# Shaping a nanobody against a Bifidobacterium DUF3310 protein

The target is a DUF3310 domain-containing protein from Bifidobacterium.

Target sequence: MSSDADPVEHPAHYELSHPGLECIDLTAGMSFCMGNAVKYVWRYRSKNKPVEDLRKSLWYTHYAENRNEPVALTCRQLGIINALQHQSQTEQYEFQFWNALRFGDYPKMCRAIAMMIRLAEGKNIDDINQELES

Starting nanobody, numbered sequentially along its chain: QGQLVESGGGLVQPGGSLRLSCADAGSISSIYFVAWYRQAPGKERELVARILPGGGIKYADFVKGRFTISRDNAKSTLYLQMNSLKPEDTAMYYCARGYLPDDPSLGYWGQGTRVTVSA

In silico complex, binder last:
């Protein structure tokens, strides 16, 4: 088993998270805030501290929302998001995040990340959803 | 911009009333819950009242009908009408917009407005 993944060019945590896709191909044309927000959602499953990564993503997404940053995506970026959604079909809130990114919907992006945080913390999502419906 | 700013706090006698305002809390109201929290000295922040994205309203038990939360979407403003104030209501009051009701730390907060209720 190779333990010497190239951390600069192809860090293992990005490749293991979404096989066959490159994070930089999605983030390179984004703002600093949204590039970081996407990076942290992309890799959190591959890191020792997934909640910490998701909280960083939420912070950057929230900051971009407060600045009213436009989200303009190229056809290539939209294609990568399509692939991410397919890879995330069984992960409801990841799917919701990628879908919200496609439309530049910051509130839905933030809620999706918040739900991913609660799942990663082991919280009962049914209780949370029930309260949101009350 | 994008910053929540509370106003309307002050010193009031027991039994009195105050109306708190929070600017920009409702700018994207259909997806956020918006809420008032309070924090008394030496205590943790606690929910006072919230409006869910679908419009449902919840009040903390201690409110007992004395406070009313409302929202003016055209002005992006959240309000808390506080009547029949008691000394126990003395606290810093914060508005928040959040994504989940069970953990306000995942949302965005204002700087707070002080309410003091004293004889």
């Amino acid at each position: 088993m190779s333990s010497d993944a190239d951390p600069v060019e192809h860090p293992a945590h990005y490749e293991l998270s979404h096989p066959g896709l490159e994070c930089i191909d999605l983030t390179a044309g984004m703002s600093f805030c949204m590039g970081n927000a996407v990076k942290y959602v992309w890799r959190y499953r591959s890191k020792n501290k997934p909640v910490e990564d998701l909280r960083k993503s939420l912070w950057y997404t929230h900051y971009a929302e407060n600045r009213n940053e436009p989200v303009a995506l190229t056809c290539r970026q939209l294609g990568i998001i399509n692939a991410l959604q397919h890879q995330s079909q069984t992960e409801q809130y990841e799917f919701q995040f990628w879908n919200a990114l496609r439309f530049g919907d910051y509130p839905k992006m933030c809620r999706a990340i918040a739900m991913m945080i609660r799942l990663a913390e082991g919280k009962n999502i049914d209780d949370i959803n029930q309260e949101l419906e009350s | 911009q994008g910053q929540l700013v509370e106003s309307g706090g002050g010193l009031v006698q027991p039994g009195g009333s105050l109306r708190l305002s929070c600017a920009d809390a409702g700018s994207i109201s259909s997806i956020y819950f918006v809420a008032w929290y309070r924090q008394a000295p030496g205590k943790e922040r606690e929910l006072v009242a919230r409006i869910l994205p679908g419009g449902g309203i919840k009040y903390a038990d201690f409110v007992k009908g004395r406070f009313t939360i409302s929202r003016d979407n055209a002005k992006s403003t959240l309000y808390l009408q506080m009547n029949s104030l008691k000394p126990e209501d003395t606290a810093m009051y914060y508005c928040a917009r959040g994504y989940l009701p069970d953990d306000p730390s995942l949302g965005y907060w204002g700087q707070g407005t002080r309410v003091t209720v004293s004889a």

Every structure here is predicted, and every verdict on binding is computed from those structures rather than measured.

## CDR1 and CDR3 along the target's helices

Would swapping the binder's isoleucine 31 to leucine, tyrosine 32 to lysine and tyrosine 99 to glutamine compromise its hold on the target? Yes, the predicted hold weakens, and the starting design remains our baseline.

In that baseline, binder Ile31 and Tyr32 of CDR1 rest on target Pro107, and Tyr32 hydrogen-bonds to target Glu65. In CDR3, Tyr99 lies against the target's Leu58, Cys110 and Arg111. Losing the aromatic rings may undo this packing, but the mutant cannot be placed reliably.

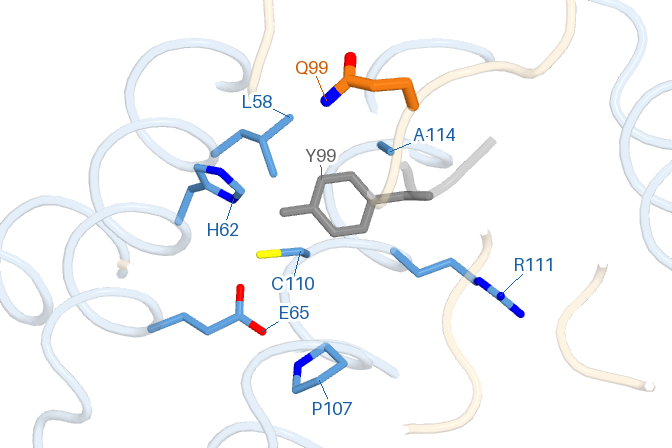
Tyrosine 99 to glutamine, overlaid on the earlier pose near target Leu58, His62 and Arg111, with the old side chain gray, the new orange and target residues blue. Dashes in these pictures mark polar contacts in a single prediction; the description keeps to bonds found in a majority of the models.

Can you say whether changing the binder's arginine 97 to asparagine, aspartate 103 to serine and tyrosine 108 to threonine raises binding? It doesn't; predicted binding falls.

Before the swaps, binder Arg97 forms a salt bridge with target Glu65, binder Asp103 pairs with target Arg118, and binder Tyr108 leans on target His62. Removing complementary charges and a ring is plausibly costly, though no dependable pose emerges to show which loss matters.

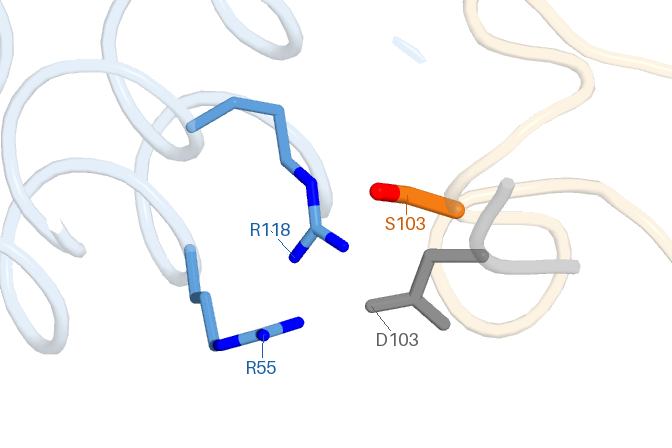
Aspartate 103 to serine, overlaid on the earlier pose, with target Arg55 and Arg118.

## CDR2 and the far end of CDR3

What does swapping leucine 52 to alanine and tyrosine 108 to isoleucine do to the binder's affinity? It raises predicted affinity greatly, and this mutant becomes the baseline.

Binder Leu52 only grazes the target's tail, whereas Ala52 settles against Ser134 at its tip. Binder Ile108 keeps the contact with target His62 and adds Asn66. The whole nanobody shifts, bringing its Phe33 and Pro53 onto target Leu132 while its Ile31 and Tyr32 give up some packing. Smaller side chains may permit a closer fit, but we cannot divide the credit between them.

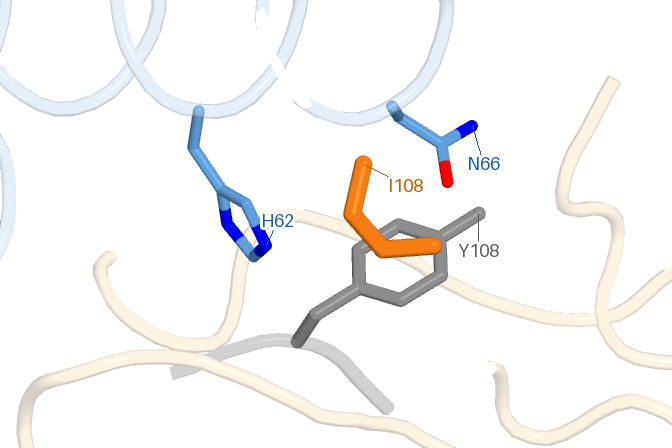
Tyrosine 108 to isoleucine, beside target His62 and Asn66.

Would cutting the binder's leucine 106 to glycine loosen its hold? Probably not; the predicted hold is about the same, and we keep leucine.

Although binder Leu106 packs against the target's helices in the starting design, in the shifted pose it merely brushes target His62. Glycine similarly skims target Trp59, so there seems little to lose.

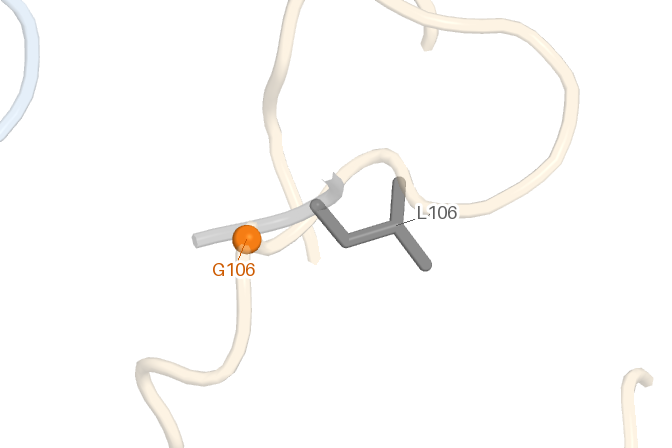
Leucine 106 to glycine, with no target residue near enough to draw.

Does binding rise when the binder goes from alanine 52 to tyrosine, proline 53 to valine and isoleucine 108 to threonine? It doesn't; computed binding drops, so the baseline stands.

Binder Tyr52 hardly reaches the tail, and Val53 loses proline's contact with target Leu132. Binder Thr108 trades packing for hydrogen bonds to target His62 and Asn66. Elsewhere, binder Tyr32 finds new packing but loses its bond to target Glu65. The new contacts apparently fail to repay the old ones.

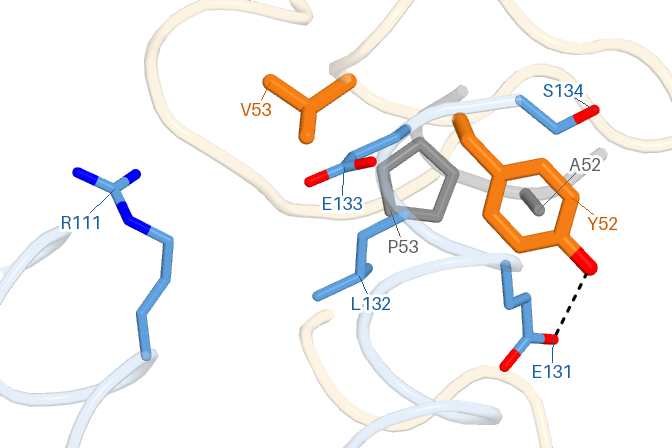
Alanine 52 to tyrosine and proline 53 to valine, with target Arg111 and Glu131 through Ser134.

What happens to affinity if we take the binder's proline 53 to tyrosine and leucine 106 to tyrosine? It falls sharply in the prediction, and neither swap is kept.

Both rings find partners: binder Tyr53 meets target Arg111 and Leu132, and binder Tyr106 lies on target Arg55 and Trp59. Yet binder Phe33 leaves target Glu131, and the backbone of binder Tyr99 loses its hydrogen bond to target Arg111. The added bulk may disturb more valuable contacts than it creates.

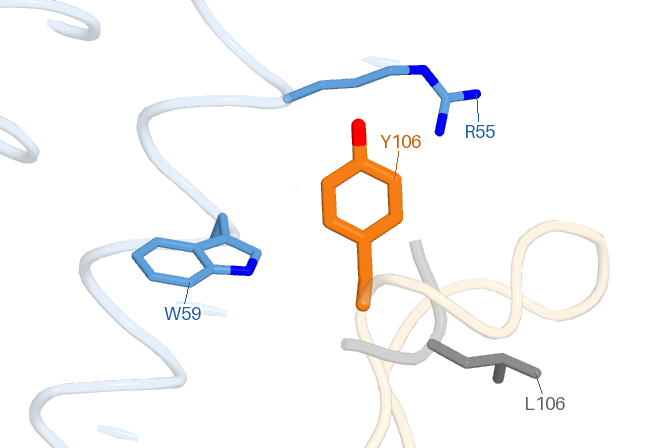
Leucine 106 to tyrosine, beside target Arg55 and Trp59.

## Position 33 and the middle of CDR3

Is swapping the binder's phenylalanine 33 to tyrosine likely to weaken its grip? No, the modelled grip stays about level, and the baseline is unchanged.

The ring still sits on target Glu131 and Leu132, and its new hydroxyl bonds to their backbone. Binder Asp102 also gains a salt bridge to target Arg118. Polar groups must shed water to pair up, which may explain why these additions bring no clear gain.

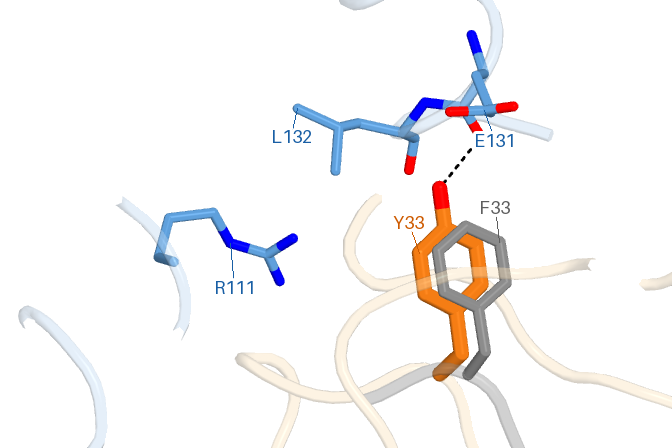
Phenylalanine 33 to tyrosine, with target Arg111, Glu131 and Leu132.

Can you say whether phenylalanine 33 to tyrosine raises binding when joined in the binder by proline 104 to arginine and serine 105 to glycine? It does, by prediction, and all three swaps enter the baseline.

Binder Tyr33 bonds to the tail as before. Where binder Pro104 has no lasting partner, Arg104 forms a salt bridge with target Glu52 and lies against target Arg55 despite their like charges. Binder Gly105 gives up serine's hydrogen bond to that arginine. Since Tyr33 alone is neutral, the gain probably needs one or both CDR3 swaps, perhaps for their charge or a freer backbone.

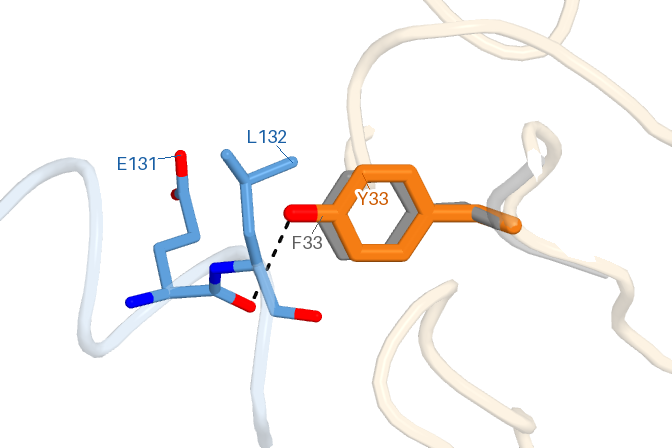
Phenylalanine 33 to tyrosine, beside target Glu131 and Leu132.

What does changing the binder's proline 101 to alanine do to affinity? Nothing meaningful; predicted affinity holds steady, and proline stays.

Alanine loses proline's contact with target Glu131, and binder Tyr33 loses some of its own contact with the tail. These particular interactions appear to be dispensable.

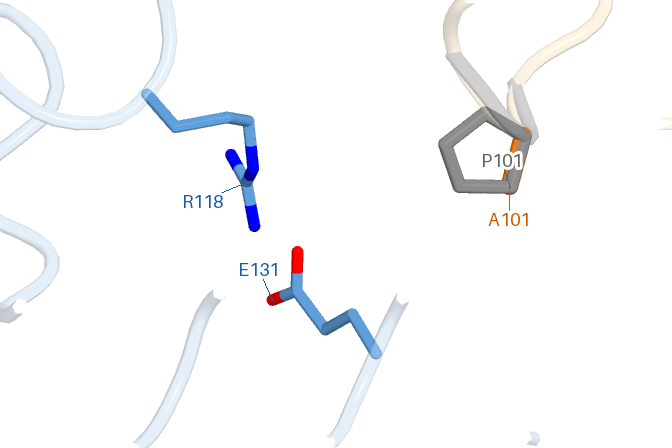
Proline 101 to alanine, with target Arg118 and Glu131.

## Position 58 together with CDR3

Would the binder's hold suffer from lysine 58 to glutamate, tyrosine 99 to asparagine and aspartate 102 to glutamate? Yes, the predicted hold suffers badly, and we keep the baseline.

There, binder Lys58 scarcely meets the target, and binder Asp102 pairs with target Arg55. Binder Tyr99 nestles among target Leu58, His62, Pro107, Cys110 and Arg111 and hydrogen-bonds to target Glu65. Asparagine is too small to fill that space, making it the natural suspect, but with three swaps and no trustworthy pose this remains an inference.

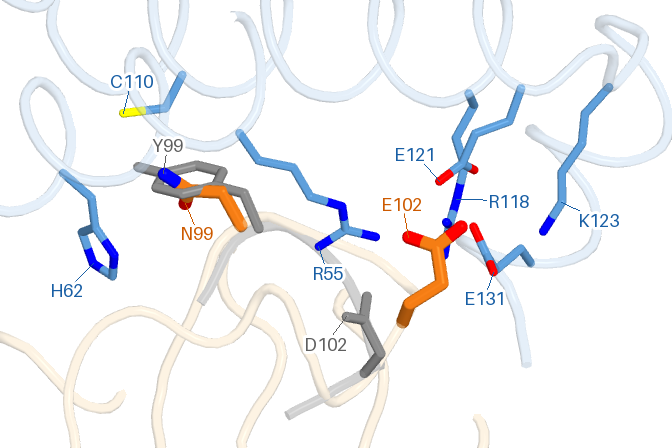
Tyrosine 99 to asparagine and aspartate 102 to glutamate, overlaid on the earlier pose, with target residues including Arg55, His62, Cys110 and Arg118.

Does binding improve if we change the binder's lysine 58 to tyrosine, glycine 107 to phenylalanine and isoleucine 108 to threonine? It doesn't; computed binding is far weaker, and the mutant is set aside.

The nanobody adopts a different pose, in which its Tyr58 and Thr108 have no stable partner and its Phe107 just grazes target Arg118. In the baseline, binder Gly107 lies near target Trp59 and His62, where a large ring may not fit. The packing of binder Ile108 is lost too.

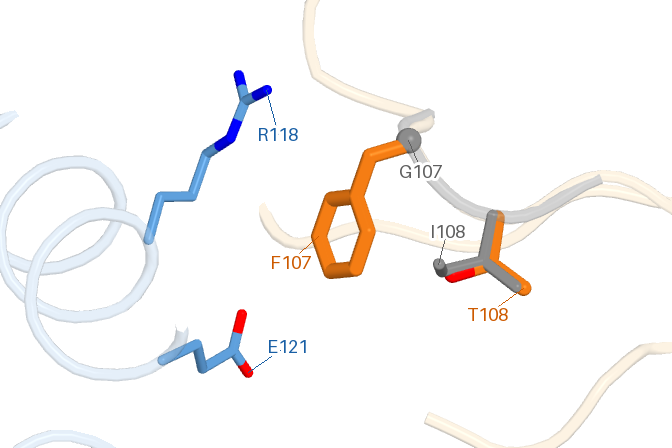
Glycine 107 to phenylalanine and isoleucine 108 to threonine, with the old binder overlaid on the new pose near target Arg118 and Glu121.

## The CDR2 turn and the edges of the site

What do isoleucine 31 to arginine, glycine 54 to histidine and isoleucine 108 to serine do to the binder's affinity? They lower it in the model, so none is carried forward.

Binder Arg31 still touches target Pro107 but loses the backbone hydrogen bond to target Arg111, while binder His54 adds packing along the tail. Binder Ser108 replaces packing with hydrogen bonds to target His62 and Asn66, and the binder's framework Gly2 lets go of that asparagine. Again a small polar residue at 108 accompanies a loss, though it is never tested alone.

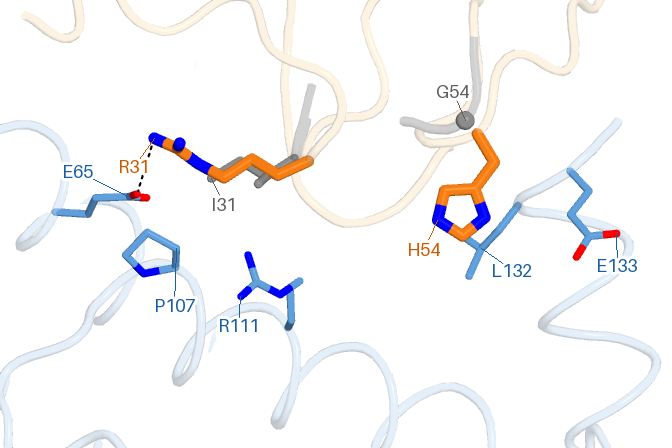
Isoleucine 31 to arginine and glycine 54 to histidine, with target Pro107, Arg111, Leu132 and Glu133.

Would swapping the binder's glycine 56 to serine compromise its hold? Unlikely; the hold is predicted to tighten, and this mutant becomes the baseline.

Binder Gly56 bonds backbone to backbone with target Glu133, whereas Ser56 has no consistent contact. Its neighbours rearrange, however. Binder Tyr33 exchanges its bonds to the tail's backbone for bonds to target Arg118 and Glu131, and binder Ala52 moves from target Ser134 to Glu131. This lone swap earns the credit, and it probably acts indirectly, perhaps by restricting the shape of the turn.

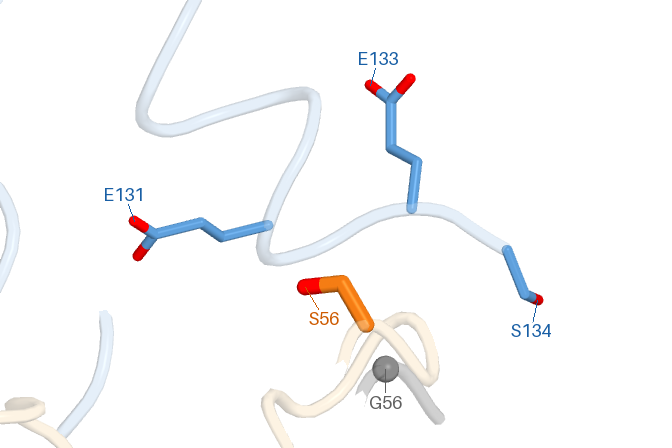
Glycine 56 to serine, with target Glu131, Glu133 and Ser134.

Can you say whether taking the binder's glycine 54 to serine and isoleucine 108 to tyrosine raises binding? It doesn't; expected binding declines, and the baseline stays.

Binder Ser54 keeps the backbone bond to target Glu131 and adds contacts with the tail. Binder Tyr108 touches target Asn66 but no longer His62, while binder Gly2 and Tyr32 lose their respective contacts with those residues. The larger ring may crowd this corner, although serine could share the blame.

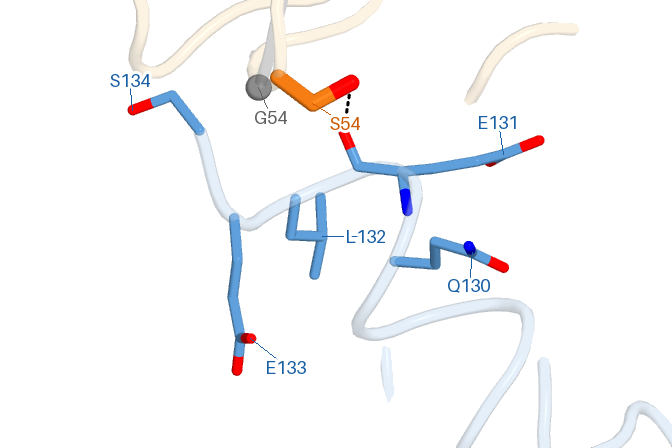
Glycine 54 to serine, with target Gln130 through Ser134.

What does swapping the binder's arginine 104 to lysine do to affinity? Very little; predicted affinity is about the same, and arginine is retained.

Lysine loses the salt bridge to target Glu52 and only brushes target Arg55, easing the close approach of like charges. Those effects may cancel, or the earlier gain may owe more to loop freedom than to the bridge.

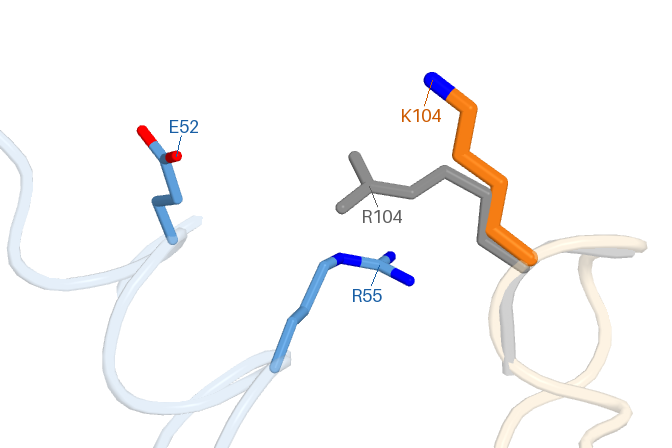
Arginine 104 to lysine, with target Glu52 and Arg55.

## The whole interface

The best design is the mutant that introduces Ser56, and it is predicted to bind far better than the start. It carries phenylalanine 33 to tyrosine, leucine 52 to alanine, glycine 56 to serine, proline 104 to arginine, serine 105 to glycine and tyrosine 108 to isoleucine.

Its sequence: QGQLVESGGGLVQPGGSLRLSCADAGSISSIYYVAWYRQAPGKERELVARIAPGGSIKYADFVKGRFTISRDNAKSTLYLQMNSLKPEDTAMYYCARGYLPDDRGLGIWGQGTRVTVSA

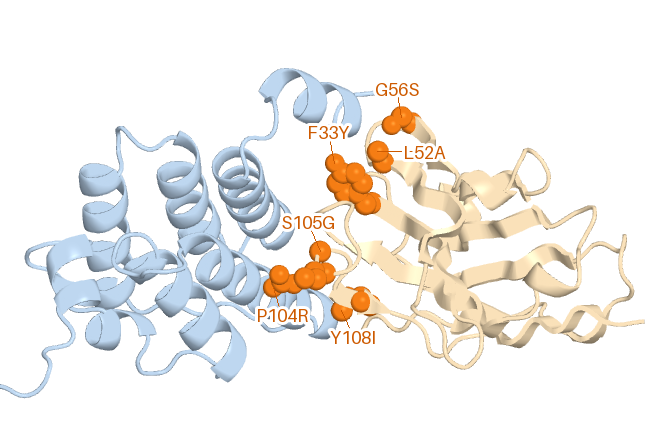
The final complex, with the target pale blue, the binder pale orange and side chains that differ from the start as orange spheres.

So what does this target want? Along its helices, the predictions favor an aromatic Tyr99 and a branched, nonpolar Ile108 in the binder, though the evidence for both comes from combined swaps. Binder Leu100, never varied, covers target Leu58, Ala114 and Ile117. Around this core, binder Arg97 hydrogen-bonds to target His62 and Asn66, and binder Asp102 pairs with target Arg55.

Against the target's tail, the predictions favor a binder with an aromatic ring at 33 and a compact CDR2 containing Ala52, Pro53, Gly54 and Ser56. In CDR3, either arginine or lysine serves at 104 beside Gly105, and positions 101 and 106 tolerate trimming. The combinations to avoid, on these predictions, are those that shrink Tyr99, put a small polar residue or a ring at 108, or add bulk at 52 to 54 or at 107, even when they create new contacts.